User: The target is the chemotaxis-family two-component CheB/CheR fusion protein from Bryocella elongata.

Target sequence: MTTDTKARPGQGPLASKRALVADGSTSTRELLCTILEDNGMQVQAVCCWSCVPAAALKFSPDVILLDVSWFNAESPAMLADLRSIPQCGAVPLIALAPTALYPEPHSMAEAGFAAVLPKPITPQSLRRIVLRQLAGAA

Starting binder: MTRKERLEKIFILYFNQIIEEKAKELKKKKGDDDFSFKDLDFDEIFKQMEDFIKNADDPEEKELYKKMLKELKKEIKEDLN

Folding the sequences together gives this model.
């Protein structure tokens, strides 16, 4: 029985799509960049939310992954600022949620996130959620 | 970068992610000044690494990660002694 060749992540539906990653952890940023680039995506990473609007404006990402470990009472105003940027109005936001502070998926949806990705992040969980969001945004 | 090199990087970065998340939990419970690397539960961490390996995409990736985990366990055992 011959094995049908399936598209590799770097040659599949994620190829050439752009991802913006915002996480304070250098290890997390590098992990996500490595996985997403292995899937053929162009990736830019920033270390804090305040850098996200400028990076998004210049990079025009297809998806934004945001570490929500700093999510607090002032975070909705920060998300509204991001949404006010023309290129970011409809871009899916994926919340990167710490294990110890995993927020309810319902409350993240109310904050404007299209999906939640719990830490620890694996290549499989990252590919699945990003692919799902990009397919839904078409 | 070769595929092998990317997989090795992913393994190491995933391990670092686990360490960071566990360290954050301990620092909240004990305070920053009392945290030590030796306070981490490495048996639990290695179980998480074994689960990561179990879910790898293909046999070459699994075999590489098994070798890396074996070496990592040796290094951690030496550092804790």
């Amino acid at each position: 029985m011959t094995t049908d060749t399936k598209a590799r992540p770097g040659q599949g539906p994620l190829a050439s799509k752009r991802a913006l990653v915002a996480d304070g952890s250098t290890s997390t940023r590098e992990l996500l960049c490595t996985i997403l680039e292995d899937n053929g995506m162009q990736v830019q990473a920033v270390c804090c939310w305040s850098c996200v609007p400028a990076a998004a404006l210049k990079f025009s990402p297809d998806v934004i992954l945001l570490d929500v470990s700093w999510f607090n009472a002032e975070s909705p105003a920060m998300l509204a600022d991001l949404r006010s940027i023309p290129q970011c109005g409809a871009v899916p936001l994926i919340a990167l949620a710490p294990t110890a502070l995993y927020p309810e998926p319902h409350s993240m949806a109310e904050a404007g996130f299209a999906a939640v990705l719990p830490k620890p992040i694996t290549p499989q969980s990252l590919r699945r959620i990003v692919l799902r969001q990009l397919a839904g945004a078409a | 970068m070769t595929r092998k090199e990317r997989l090795e990087k992913i393994f190491i970065l995933y391990f670092n992610q686990i360490i960071e998340e566990k360290a954050k939990e301990l620092k909240k419970k004990k305070g920053d000044d009392d945290f030590s690397f030796k306070d981490l539960d490495f048996d639990e961490i290695f179980k998480q690494m074994e689960d990561f390996i179990k879910n790898a995409d293909d046999p070459e990736e699994k075999e590489l990660y098994k070798k890396m985990l074996k070496e990592l366990k040796k290094e951690i055992k030496e550092d804790l002694n």

Reply: All structures and outcomes here are computed predictions, not measurements.

User: Is the mutant with tyrosine in place of the binder's Gln17 and glutamine in place of its Glu20 going to bind worse?

Reply: Yes, it is predicted to be far worse. Tyr17 keeps the hydrogen bond to the backbone of target Ile121, but Gln20 loses the one to target Ser25. The binder's Tyr14 also leaves target Pro120 and Ile121, perhaps crowded by the new ring.

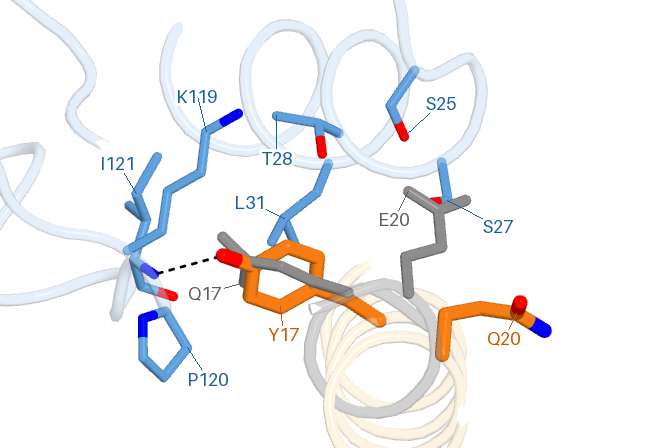
Tyrosine replaces Gln17 and glutamine replaces Glu20, with old side chains gray, new ones orange, and target residues, including Ser25 and Ile121, blue. The close-ups each come from a single predicted structure, whose polar contacts are dashed; some don't hold up in repeat predictions, and the text doesn't count them.

User: Which way does affinity move with serine in place of Asn55 and glutamine in place of Asp57?

Reply: Downward, in the prediction. Asn55, on the binder's second helix, and Asp57, in the following loop, both hydrogen-bond to target Gln124, which their replacements only graze. Neutral glutamine also gives up the salt bridge to target Arg127.

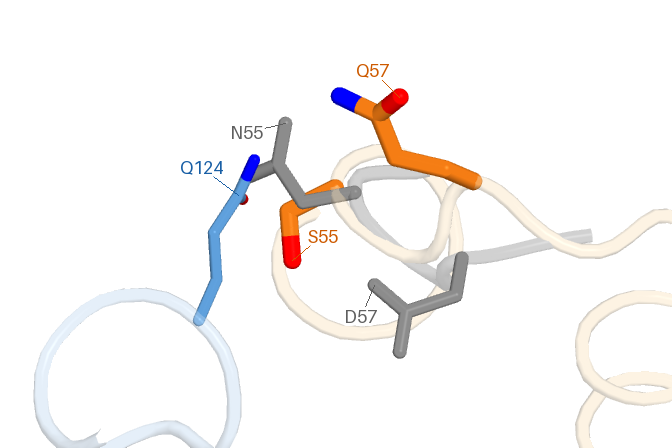
Serine replaces Asn55 and glutamine replaces Asp57 near target Gln124, with the old binder overlaid on the new pose.

User: Would lysine in place of Gln17 and valine in place of Ala56 make the binder better?

Reply: Probably not; it looks far worse. The mutant cannot be placed reliably on the target, so its contacts are unknown. Ala56 originally just brushes target Gln124, which makes losing Gln17's fit against target Pro120 and Ile121 the likelier cause.

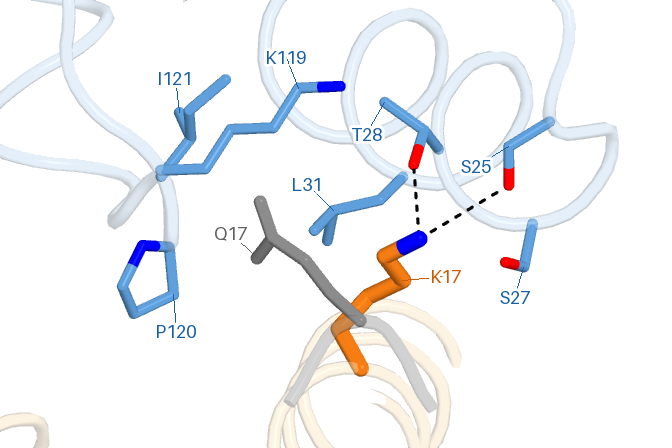
Lysine replaces Gln17, shown with target Leu31, Lys119, Pro120 and Ile121.

User: Gain, loss or no change from glutamate in place of both Gln17 and Asp57?

Reply: A large predicted loss, again without a trustworthy arrangement of the complex. Glutamate has glutamine's shape, but it is charged and lacks the amide's hydrogen-bond donor, which may suit the backbone of target Ile121 poorly. The longer acid at 57 could contribute too.

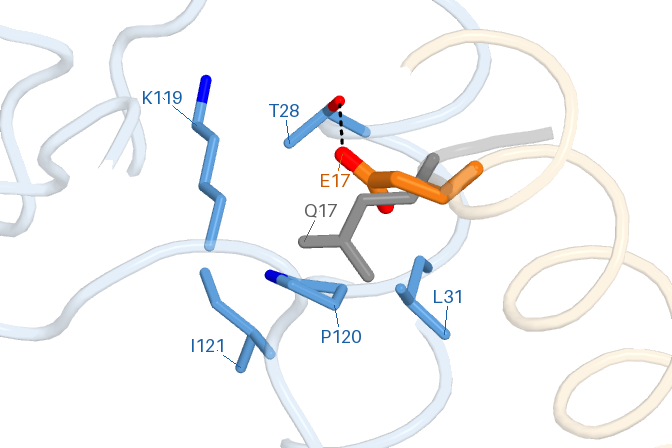
Glutamate replaces Gln17, shown with target Leu31, Pro120 and Ile121.

User: How do asparagine in place of Leu13 and phenylalanine in place of Tyr14 alter recognition of the target?

Reply: Predicted recognition improves, and this mutant replaces the starting design as the running best. On the first helix, Asn13 still lies against target Ser27 and Leu31 but leaves Glu30, while Phe14 keeps tyrosine's contacts with target Pro120, Ile121 and Thr122. The binder's Ile10 now reaches target Leu31. A more polar residue beside the serine and a ring without its hydroxyl may seat the helix better, though their effects cannot be separated.

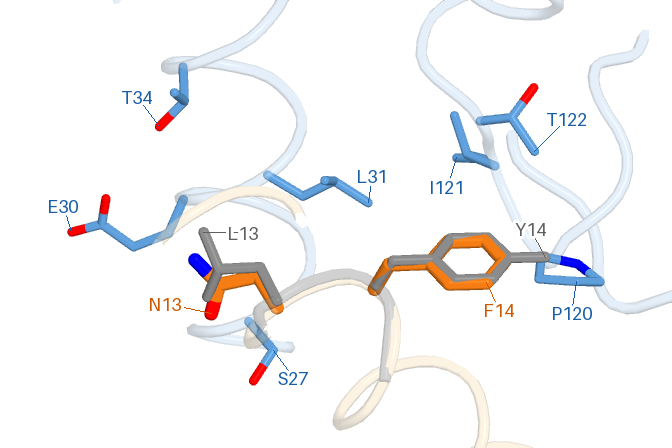
Asparagine replaces Leu13 and phenylalanine replaces Tyr14 near target Ser27, Leu31 and Pro120 to Thr122.

User: Were the binder to carry alanine in place of Ile18 and serine in place of Asp57, how would it fare?

Reply: Likely far worse than the running best. Both side chains seem too short to keep hold of the target: Ala18 loses the nonpolar contact with Pro120, and Ser57 loses the hydrogen bond to Gln124 and the salt bridge to Arg127.

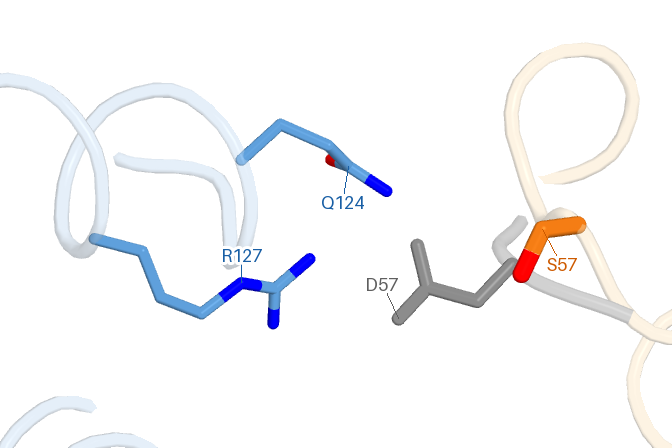
Serine replaces Asp57 near target Gln124 and Arg127.

User: Is the mutant with glutamine in place of Arg6 and methionine in place of Ile18 going to bind worse?

Reply: Yes, far worse, by the prediction. Arg6, early in the first helix, rests on target Thr34 and pairs with Asp38, whereas neutral glutamine only skims them. The binder's Arg3 takes over the salt bridge, apparently without making up the difference. Met18 still meets target Pro120, though its flexibility may carry a cost.

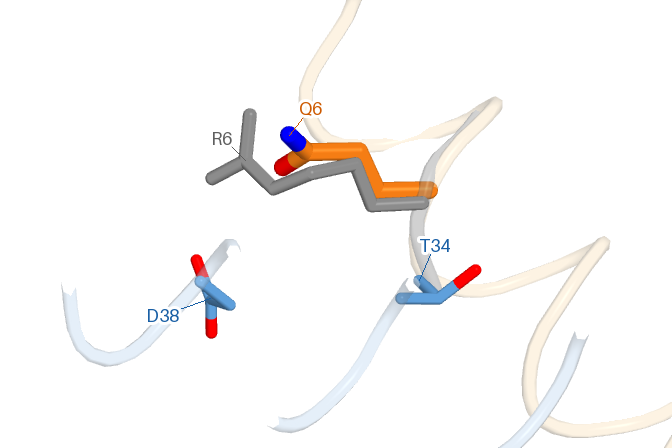
Glutamine replaces Arg6 near target Thr34 and Asp38.

User: Which way does affinity move with threonine in place of Glu21 and tyrosine in place of Phe52?

Reply: Sharply downward, as modelled. Glu21 lies against target Lys119, which the shorter threonine hardly reaches. Tyr52, on the second helix, keeps target Pro123 and adds Thr122, but the binder's Asn55 and Asp57 lose their hydrogen bonds to target Gln124. The added hydroxyl may nudge that region aside.

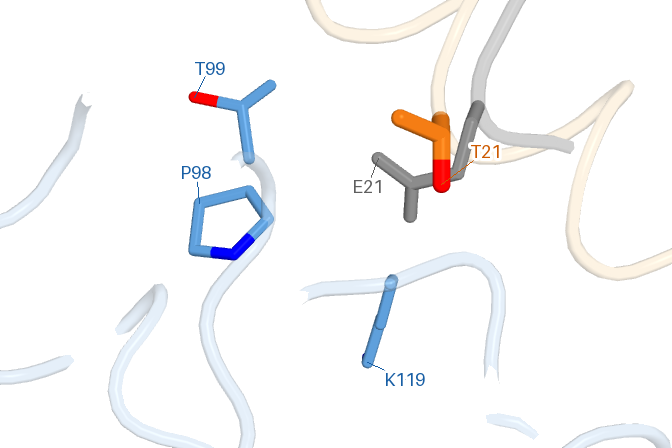
Threonine replaces Glu21 near target Pro98, Thr99 and Lys119.

User: Would glutamine in place of Glu20 and leucine in place of Phe52 make the binder better?

Reply: Probably not; it looks much worse, and the contacts do not explain why. Gln20 keeps the hydrogen bond to target Ser25 and adds Ser27, while Leu52 still touches target Pro123. The missing charge or aromatic ring may matter.

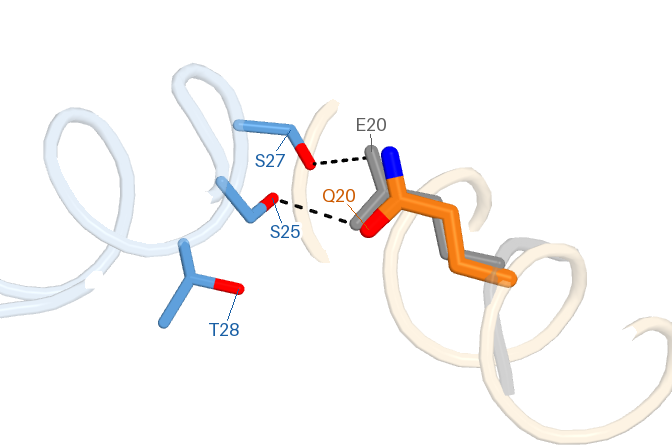
Glutamine replaces Glu20 near target Ser25, Ser27 and Thr28.

User: Gain, loss or no change from histidine in place of Arg6 and leucine in place of Phe52?

Reply: A large computed loss. Histidine, shorter and mostly neutral, trades the salt bridge with target Asp38 for a hydrogen bond and leaves Thr34. Leu52 stays on target Pro123, but the binder's Asp57 loses its bond to target Gln124, so both regions may suffer.

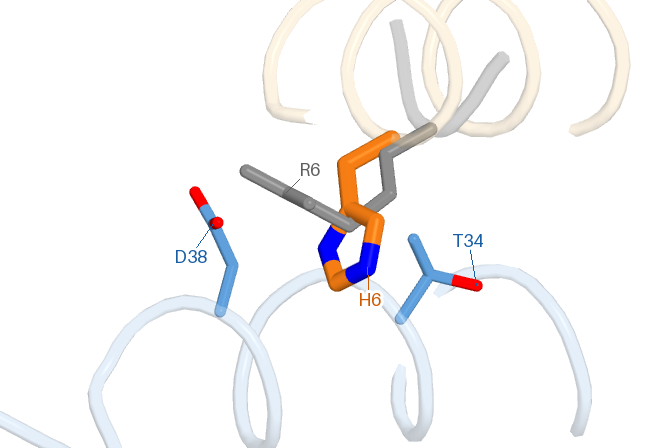
Histidine replaces Arg6 near target Thr34 and Asp38.

User: How do arginine in place of Glu20 and glutamine in place of Asn55 alter recognition?

Reply: Predicted recognition worsens greatly, leaving no dependable picture of the complex. The original residues hydrogen-bond to target Ser25 and Gln124. A bulky positive side chain may be unwelcome near target Lys119, but that is conjecture.

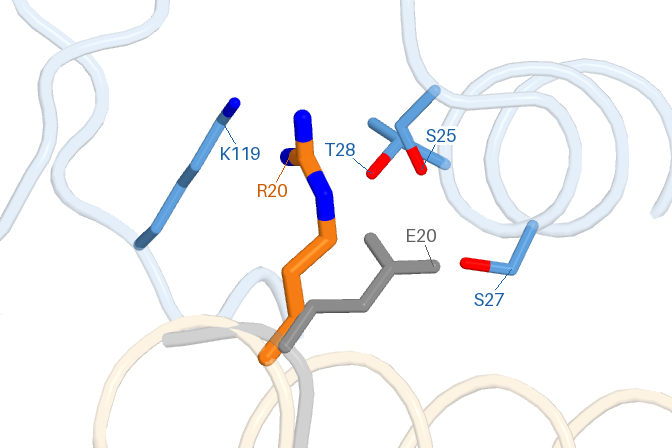
Arginine replaces Glu20, shown with target Ser25, Ser27 and Lys119.

User: Were the binder to carry histidine in place of Asn13 and aspartate in place of Glu20, how would it fare?

Reply: Likely much worse than the running best. His13 keeps target Leu31 but exchanges Ser27 for Glu30, and Asp20 still bonds to target Ser25. The larger ring or shorter acid may strain the fit, although these modest shifts hardly explain so large a drop.

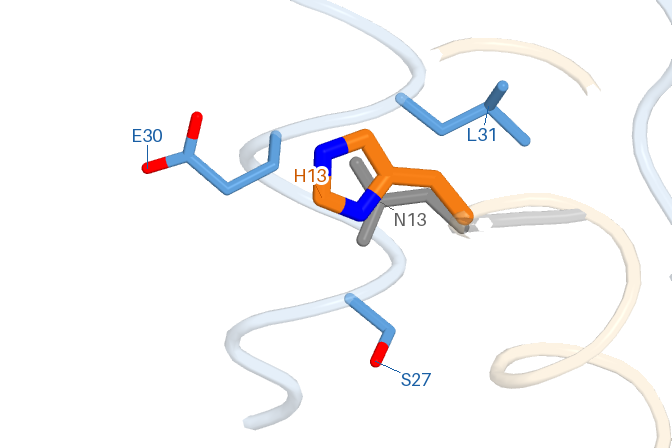
Histidine replaces Asn13 near target Ser27, Glu30 and Leu31.

User: Is the mutant with leucine in place of Asn16 and methionine in place of Glu21 going to bind worse?

Reply: No, it is predicted to bind better, and it becomes the running best. Leu16 settles against target Ser27, which asparagine only grazes, and Met21 adds target Pro120 while keeping Lys119. The binder's Lys24 also no longer sits close to that positively charged lysine. Broader nonpolar packing along the first helix and less repulsion plausibly help, but neither substitution can be credited alone.

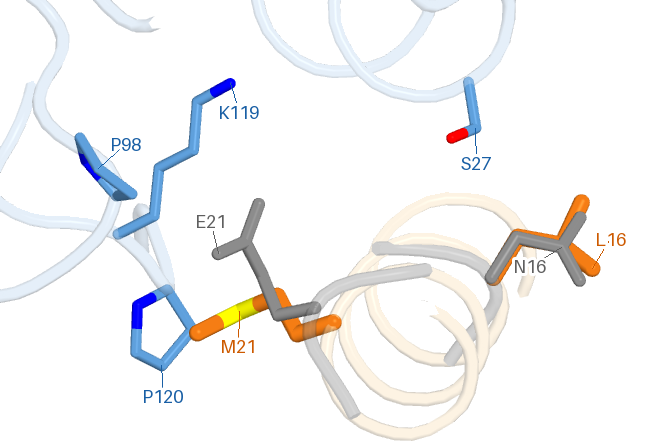
Leucine replaces Asn16 and methionine replaces Glu21 near target Ser27, Lys119 and Pro120.

User: Which way does affinity move with lysine in place of Met21 and asparagine in place of Phe52?

Reply: Steeply downward, in the prediction. Lys21 keeps methionine's contacts but brings a like charge to target Lys119, and the small, polar Asn52 scarcely reaches target Pro123. The binder's Phe14 also loses target Pro120, and its Asp57 loses the bond to target Gln124, suggesting a wider loosening.

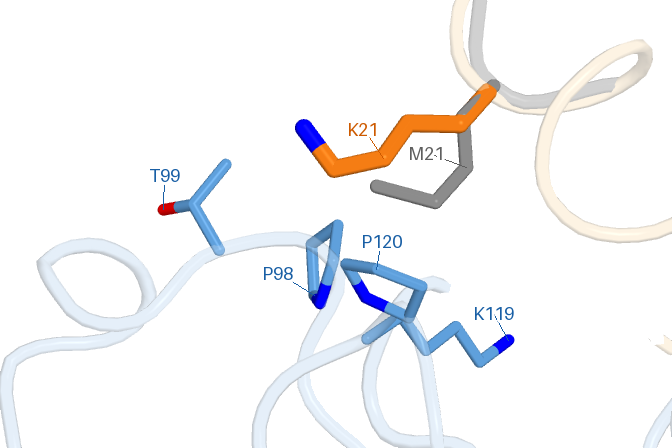
Lysine replaces Met21 near target Pro98, Lys119 and Pro120.

User: Would serine in place of Glu20 and glutamate in place of Asp57 make the binder better?

Reply: Probably not; it looks worse. Ser20 loses the hydrogen bond to target Ser25, presumably for lack of reach. Glu57 preserves the salt bridge to target Arg127 but not the bond to Gln124, so length may matter here as well as charge.

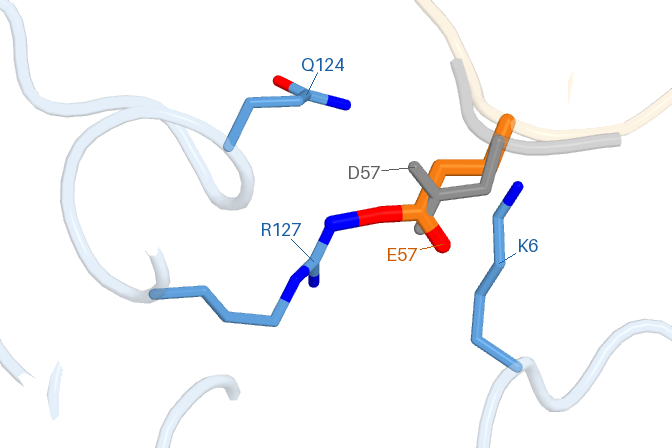
Glutamate replaces Asp57 near target Gln124 and Arg127.

User: Gain, loss or no change from lysine in place of Arg6 and glutamate in place of Lys30?

Reply: Essentially no predicted change, so the running best stands. Lys6 keeps the salt bridge to target Asp38 and also touches Thr34, suggesting that either long, positive side chain serves. Binder position 30, at the far end of the first helix, has no lasting target contact either way.

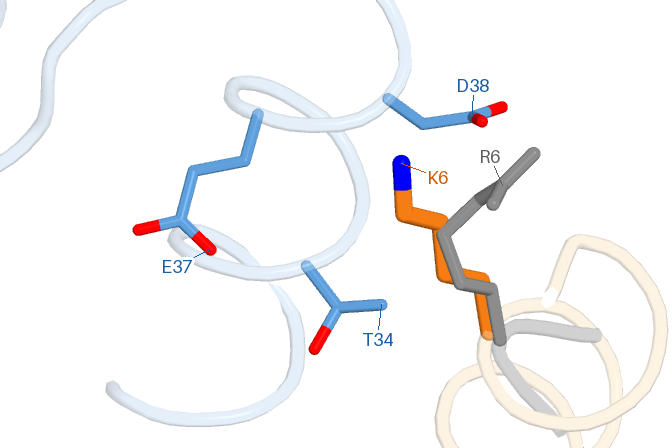
Lysine replaces Arg6 near target Thr34, Glu37 and Asp38.

User: How do alanine in place of Lys47 and leucine in place of Met68 alter recognition?

Reply: Predicted recognition is about the same, and neither substitution is kept. These positions, on the second and third helices, do not engage the target consistently before or after, which probably explains the tolerance.

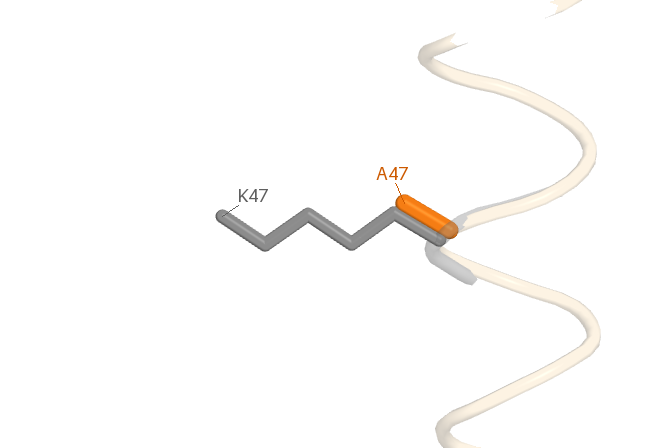
Alanine replaces Lys47, with no target residue close enough to draw.

User: Which design is best overall?

Reply: The one carrying Asn13, Phe14, Leu16 and Met21. It is predicted to be far better than the start, with a confidently modelled interface.

Its sequence: MTRKERLEKIFINFFLQIIEMKAKELKKKKGDDDFSFKDLDFDEIFKQMEDFIKNADDPEEKELYKKMLKELKKEIKEDLN

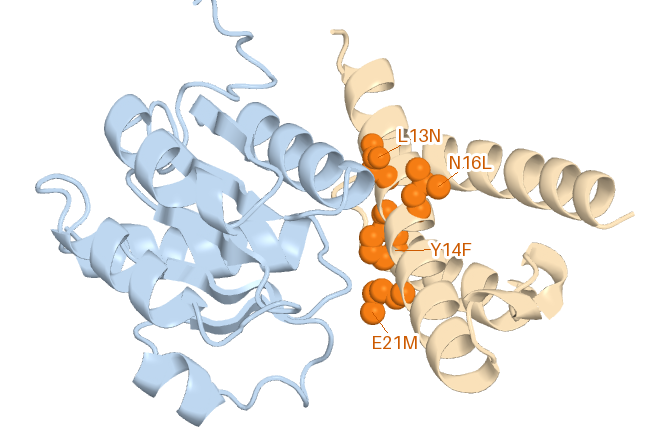
The whole final complex, with the target pale blue, the binder pale orange and the side chains that differ from the start as orange spheres.

User: What does this target want from a binder?

Reply: The predictions favor a first helix that combines nonpolar packing with well-placed polar groups. The binder's Ile10 covers target Leu31, Thr34 and Ile35, its Phe14, Ile18 and Met21 gather around target Pro120, and its compact Asn13 and nonpolar Leu16 meet target Ser27. The favored polar anchors are arginine or lysine at 6 for target Asp38, glutamine at 17 for the backbone of target Ile121, and glutamate at 20 for target Ser25. The binder's Lys9 also pairs with target Glu30. Beyond that helix, the predictions favor phenylalanine at 52 against target Pro123, asparagine at 55 beside target Gln124, and aspartate at 57 linking target Gln124 and Arg127.

They disfavor removing the positive charge at 6, shrinking Ile18, putting lysine or threonine at 21, and replacing Gln17, Glu20, Phe52, Asn55 or Asp57, even with close relatives. Because every mutant pairs two substitutions, each of these single-position preferences remains an inference.